Scientist: The target is a C-type lectin domain-containing protein from the carp family, Cyprinidae, possibly just one domain of it.

Target sequence: FPEFLSVKVFLEVFKLISGSLFGKPCYELVLIRESKTWTEALRYCRDRDMDLVSVDSEQMQRRAMNVTSSASSDHVWLGLHHSCTVGLWFWVNGQTTCYDQWASDYDIDLDKCDETVRSGAIRTRDQLWISRPETDRNNFICNKPP

Starting minibinder, 87 residues: MPKFDKQILKFGDYVEVIFRDLETKEQDSFAIEIENGKIIIYLGPGKKKIIESPEELEKAYEEIKKKFSKYGDNALEAIKEAEKLLQ

Modelled complex:
Amino acid sequence: FPEFLSVKVFLEVFKLISGSLFGKPCYELVLIRESKTWTEALRYCRDRDMDLVSVDSEQMQRRAMNVTSSASSDHVWLGLHHSCTVGLWFWVNGQTTCYDQWASDYDIDLDKCDETVRSGAIRTRDQLWISRPETDRNNFICNKPP
Amino acid sequence: MPKFDKQILKFGDYVEVIFRDLETKEQDSFAIEIENGKIIIYLGPGKKKIIESPEELEKAYEEIKKKFSKYGDNALEAIKEAEKLLQ
Repeated sequence: FPEFLSVKVFLEVFKLISGSLFGKPCYELVLIRESKTWTEALRYCRDRDMDLVSVDSEQMQRRAMNVTSSASSDHVWLGLHHSCTVGLWFWVNGQTTCYDQWASDYDIDLDKCDETVRSGAIRTRDQLWISRPETDRNNFICNKPP
Repeated sequence: MPKFDKQILKFGDYVEVIFRDLETKEQDSFAIEIENGKIIIYLGPGKKKIIESPEELEKAYEEIKKKFSKYGDNALEAIKEAEKLLQ
């Protein structure tokens, strides 16, 4: 496969010439098969120079689905947090997007802020997002930067 | 012994501070954000304050201290911690 070396050189040269218009290298997603609360999971990732995964695109959703196949919990924490301060969902990377994969049977009434704060997780049976109390203990996905 | 929990979360240029009363289960929160070089203070859904002067910032911080006065100096400490995280 000799073309691989030329593609690599082309990408490096193109970055030098074009600056930031070329796509970023892939981040690595790491499933952590330890069950932790959402805040413990966030701390775990950040203590290791990672972050909980932000699934802000179809590409990231496919990558997250690939690693959840080996999860040992029924839900897998994402870097998705419901803020009772503003009444909105946030990704831990600070991005807001229109992309979502909320399960169709997701009950929005569970996000009422008069109980435990809720965070977003992938439900392993269908790979769609639901909210869970942040005190639940689940496996989680860290996003490891290159 | 304190009867509360404090959680501080950073999401880019947005920092949220959550206080939980462990006896009543009541919680309340505020957030500070830097957007386009401006400071924005959030005190709840629909309670957004865009800070346009140092006087407005001081007034917003006093409002936070008053609203969270049951937590004593922990409200002021949380404001200072949020400022450090937004540097």

Where is the site?

Colleague: It spans the target's helical W38, T39, L42 and R46, strand residues H81, S83, F90 and W91, and loops including C84 to V86, V92 to G94, E115, V117 and E134. Nothing here has been made or assayed; structures and binding effects alike are computed.

Scientist: Say we engineer G12N into the binder, where a loop glycine grazes the target's V92. Gain, loss, or no real change?

Colleague: A predicted loss, with no reliable pose. The loop may need glycine's flexibility or small size.

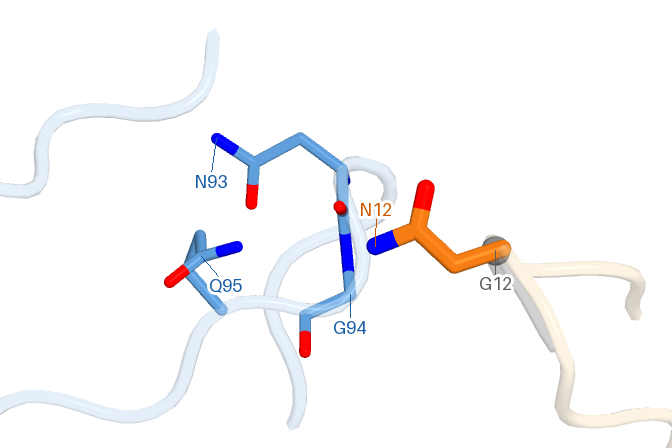
G12N laid onto the earlier pose near target N93, G94 and Q95, with old side chains gray, new ones orange and target residues blue. The close-ups each come from a single predicted structure, whose polar contacts are dashed; the text counts only contacts that most of the models share.

Scientist: Classify K10R as affinity-enhancing, affinity-reducing or neutral. This first-strand lysine's backbone hydrogen-bonds to the target's R46.

Colleague: Neutral, as predicted. Arginine keeps that bond, presumably because it needs only the backbone, and the binder's Y14 picks up contact with target V86.

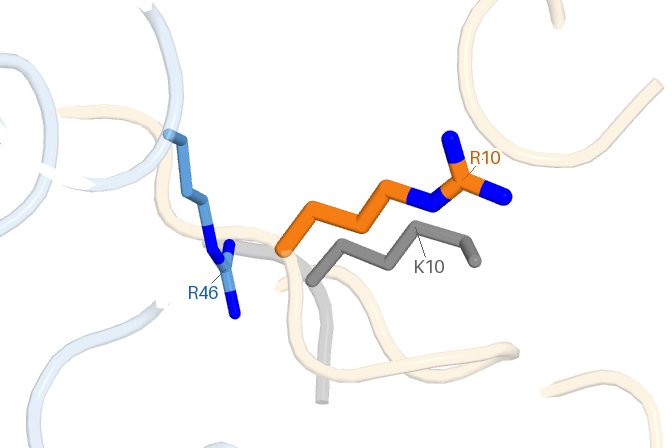
K10R beside target R46.

Scientist: How does Y14F look? This second-strand tyrosine hydrogen-bonds to target S83 and rests against F90.

Colleague: Promising: predicted binding improves, making this the current lead. Phenylalanine gives up the hydrogen bond but lies against both V86 and F90. That greasy patch probably prefers a ring without a hydroxyl, which is costly to strip of water.

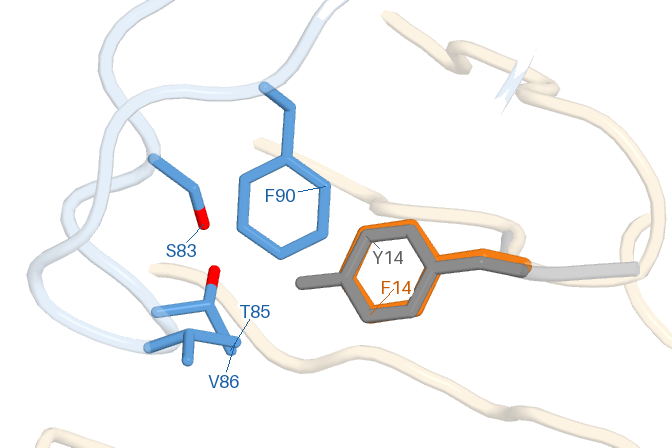
Y14F with target S83, T85, V86 and F90.

Scientist: Say we add Q7K. This first-strand glutamine touches and hydrogen-bonds to target T39. Gain, loss, or neither?

Colleague: A computed gain, so it joins the current lead. Lysine still touches T39 and trades the hydrogen bond for a salt bridge with target E134, the likely benefit.

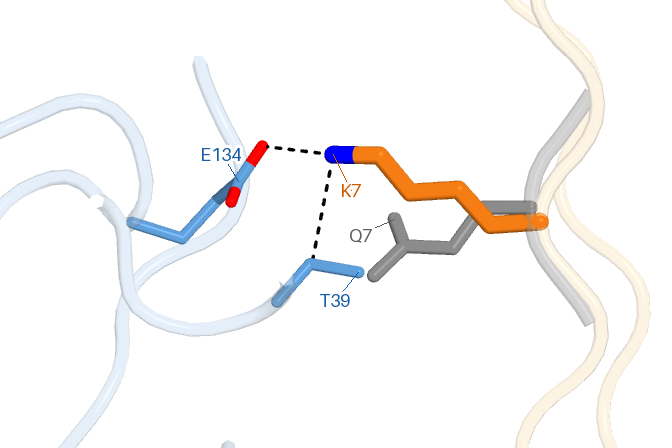
Q7K with target T39 and E134.

Scientist: Classify F14Y with K49Y. F14 sits against target V86 and F90; K49, in the fifth strand, has no lasting contact.

Colleague: Affinity-reducing in the model. Tyrosine 14 regains S83 and loses V86, while position 49 stays uninvolved. That fits the earlier preference for phenylalanine, though K49Y could contribute.

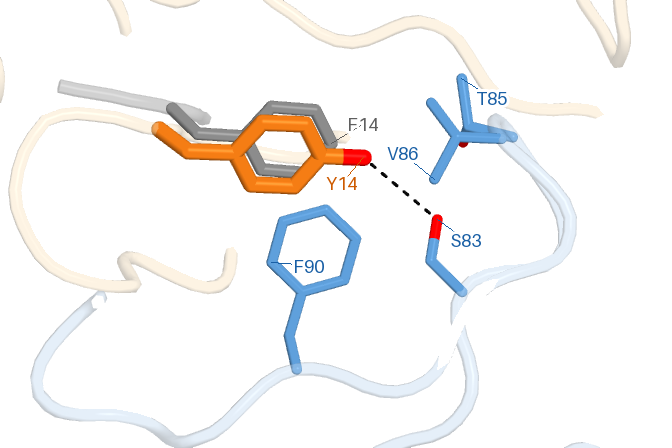
F14Y with target S83, T85, V86 and F90.

Scientist: How does E16K with Y42L look? Second-strand E16 hydrogen-bonds to target H81, S83 and T85; fourth-strand Y42 leans on V86.

Colleague: Very poor: predicted binding deteriorates sharply, leaving no dependable pose. Lysine cannot accept hydrogen bonds as glutamate does, and leucine may not reach V86. Either could be responsible.

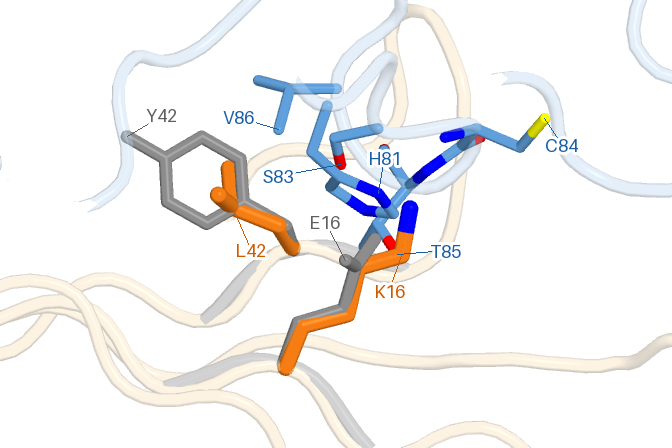
E16K and Y42L laid onto the earlier pose near target H81, S83, T85 and V86.

Scientist: Say we make F11M, where a first-strand ring nestles among target W38, H81, F90 and V92. Gain or loss, if any?

Colleague: A predicted gain, and the new current lead. Methionine loses W38 but keeps the others, while the binder's E16 and Q27 gain hydrogen bonds to the backbones of target T85 and E115, respectively. A flexible hydrophobic chain may let the binder settle better.

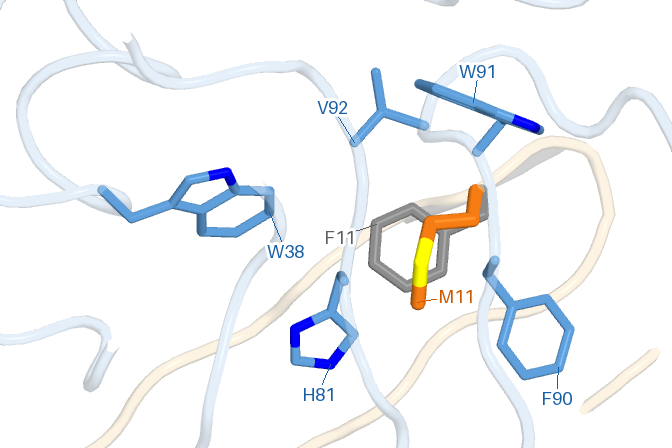
F11M among target W38, H81, F90, W91 and V92.

Scientist: Classify M1L with Q27I. The terminal M1 has no regular partner; third-strand Q27 has that bond to E115.

Colleague: Neutral by prediction, so neither is kept. Leucine stays free, isoleucine touches target T116, and the binder's R20 now bonds to E115's backbone, perhaps compensating.

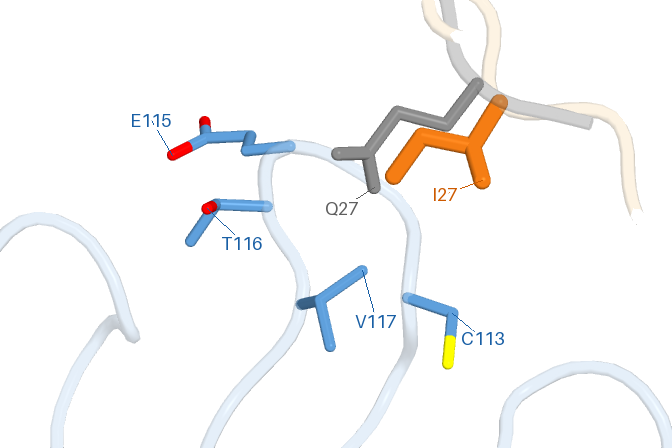
Q27I near target E115, T116 and V117.

Scientist: How does E77K look? This glutamate, in the binder's second helix, has no persistent target contact.

Colleague: Unremarkable, with predicted binding about unchanged. Lysine makes none either, probably lying too far away for the charge reversal to matter.

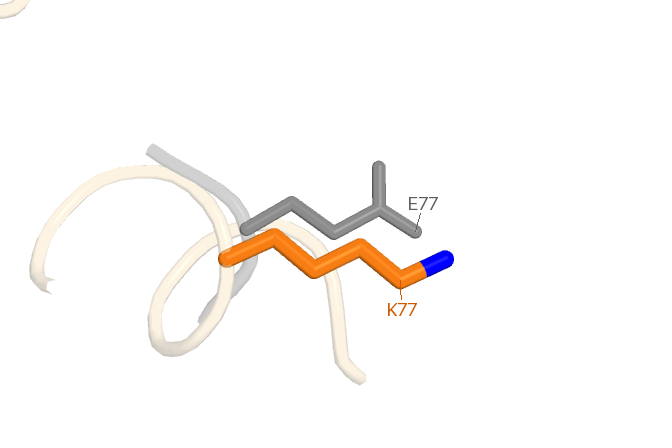
E77K, with no target residue close enough to draw.

Scientist: Say we introduce S29D, replacing a third-strand serine that hydrogen-bonds to target T85. Gain, loss, or neither?

Colleague: A large predicted loss. Aspartate touches T85 without the hydrogen bond, and Q27's bond to E115 also disappears. The spot seems to suit a small hydroxyl, whereas a carboxylate may end up buried without a partner.

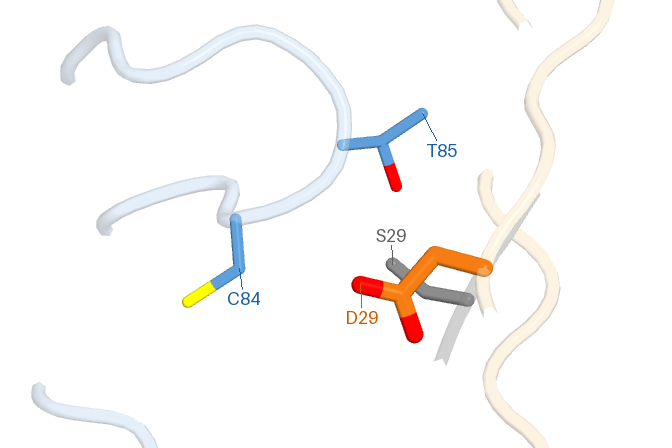
S29D beside target C84 and T85.

Scientist: Classify G44S. This fourth-strand glycine only skims target T85 in the current lead.

Colleague: Computed as neutral, so we leave it out. Serine also skims T85, the binder's P45 gains contact there, and Q27 loses its bond. There seems to be room for serine but little reward.

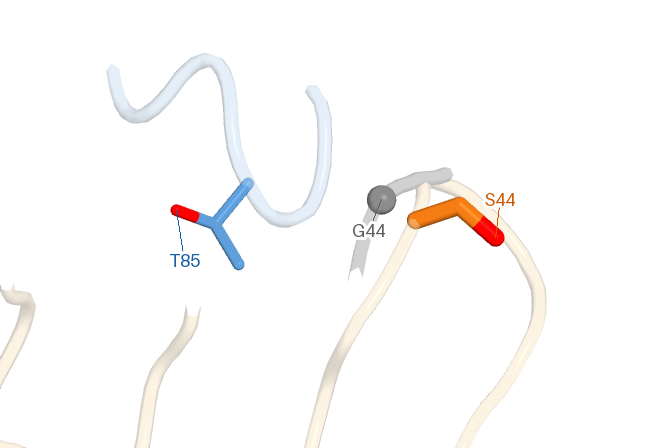
G44S beside target T85.

Scientist: How does L9S with G12Y look? First-strand L9 presses against target W38 and H81; G12 brushes V92, N93 and G94.

Colleague: Very poor: predicted binding falls steeply and the pose is uncertain. Serine removes hydrophobic bulk, and tyrosine may strain the loop, as asparagine perhaps does. This variant cannot separate the two effects.

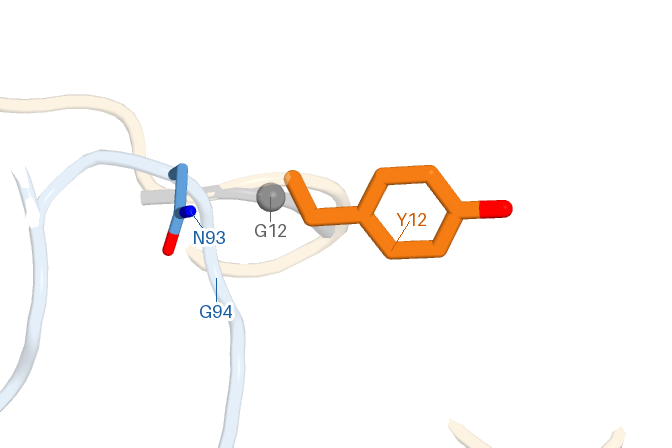
G12Y laid onto the earlier pose near target N93 and G94.

Scientist: Say we make K7L, where lysine lies against target E134 and forms a salt bridge. Gain, loss, or no real change?

Colleague: A modelled loss. Leucine touches T39 but cannot pair with E134. With lysine outperforming both glutamine and leucine, positive charge looks like the useful feature.

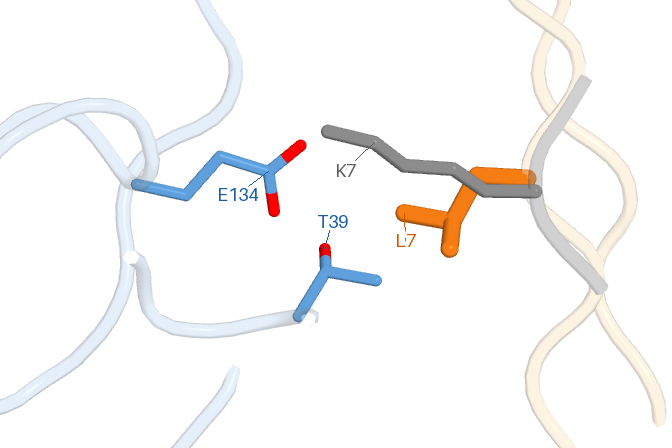
K7L with target T39 and E134.

Scientist: Classify F14Y with A31K. F14 contacts target V86 and F90, and third-strand A31 sits against T85.

Colleague: Strongly affinity-reducing, the predictions say. Tyrosine touches F90 and G94 but not V86; lysine meets T85, while E16 loses its snug fit there. The drop exceeds that of the other F14Y variant, hinting that lysine crowds T85, though it isn't isolated.

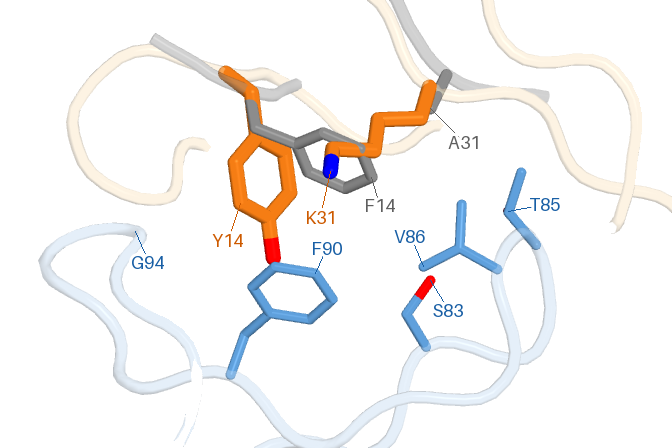
F14Y and A31K with target S83, T85, V86, F90 and G94.

Scientist: How does I18V with A31Y look? Second-strand I18 touches target V117, and A31 touches T85.

Colleague: Very poor: computed binding deteriorates greatly, with no trustworthy pose. Bulk at 31 is again a suspect, but shortening I18 could also loosen the fit.

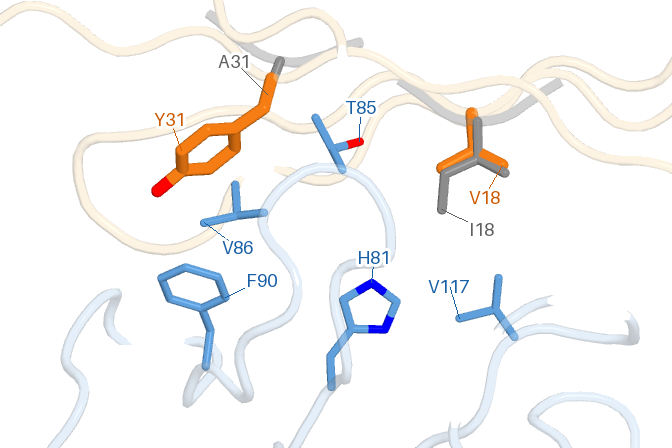
I18V and A31Y laid onto the earlier pose near target H81, T85, V86, F90 and V117.

Scientist: Say we combine I32M and E33S, in the third strand, where neither residue holds a target contact. Gain, loss, or neither?

Colleague: A predicted gain, and both enter the current lead. Neither new residue engages the target consistently, and Q27's bond to E115 goes. The contacts don't explain the improvement, and neither substitution can be credited alone.

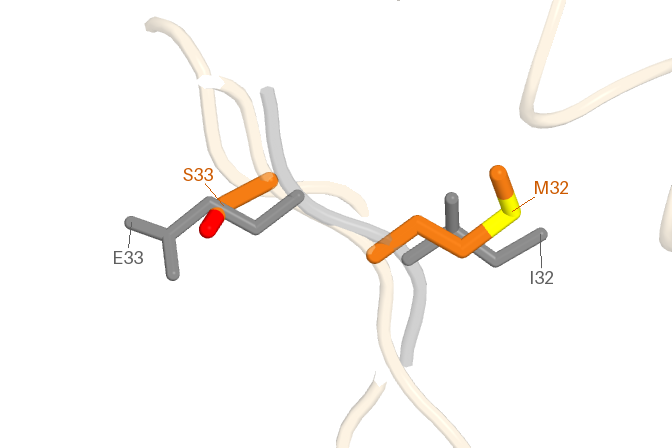
I32M and E33S, with no target residue close enough to draw.

Scientist: Classify K3E with N74H. K3, near the binder's start, and N74, in its second helix, both lack stable target contacts.

Colleague: Neutral in the predictions, so the current lead stands. Both replacements remain off the interface, which probably explains it.

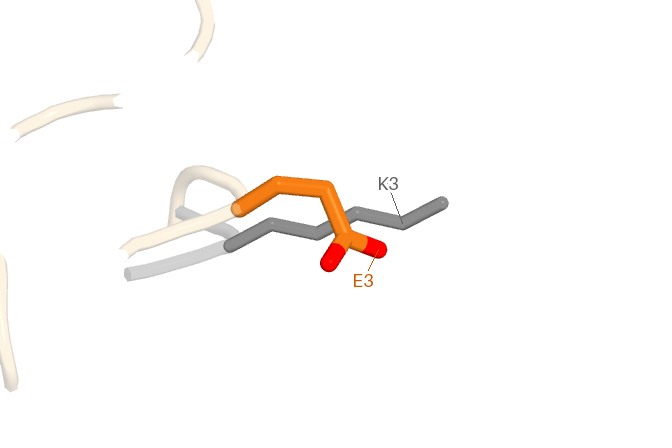
K3E, with no target residue close enough to draw.

Scientist: Which design comes out best overall?

Colleague: The one carrying Q7K, F11M, Y14F, I32M and E33S. Its predicted binding is far better than the start's, with a confidently modelled interface.

Final sequence: MPKFDKKILKMGDFVEVIFRDLETKEQDSFAMSIENGKIIIYLGPGKKKIIESPEELEKAYEEIKKKFSKYGDNALEAIKEAEKLLQ

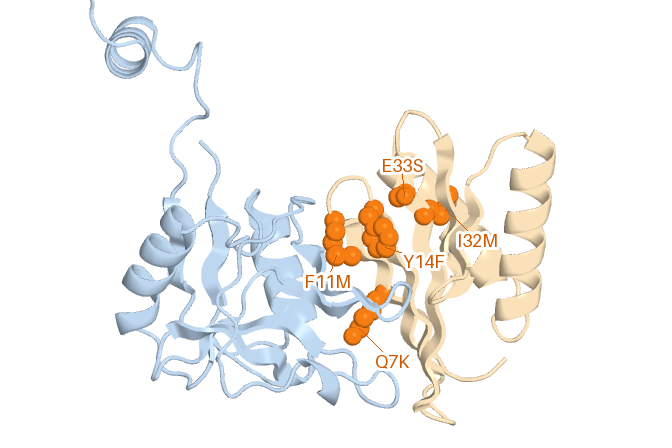
The final complex, target pale blue and binder pale orange, with side chains that differ from the start as orange spheres.

Scientist: What does this target want from a binder?

Colleague: The predictions favor hydrophobic cover beside a cluster of hydrogen bonds. The binder's M11 meets target H81, F90 and V92, and F14 covers V86 and F90. Binder E16 bonds to H81, S83 and T85, with S29 offering a small hydroxyl to T85. A positive side chain at binder position 7 pairs with E134, while position 10 holds R46 through its backbone and accepts lysine or arginine. Binder L9, against W38 and H81, and Y42, against V86, look worth keeping, although they and E16 are changed only in pairs.

The predictions argue against tyrosine at binder position 14, aspartate at 29, losing the charge at 7, and replacing G12. Less certainly, they also disfavor bulk at 31, where alanine fits against the target's T85.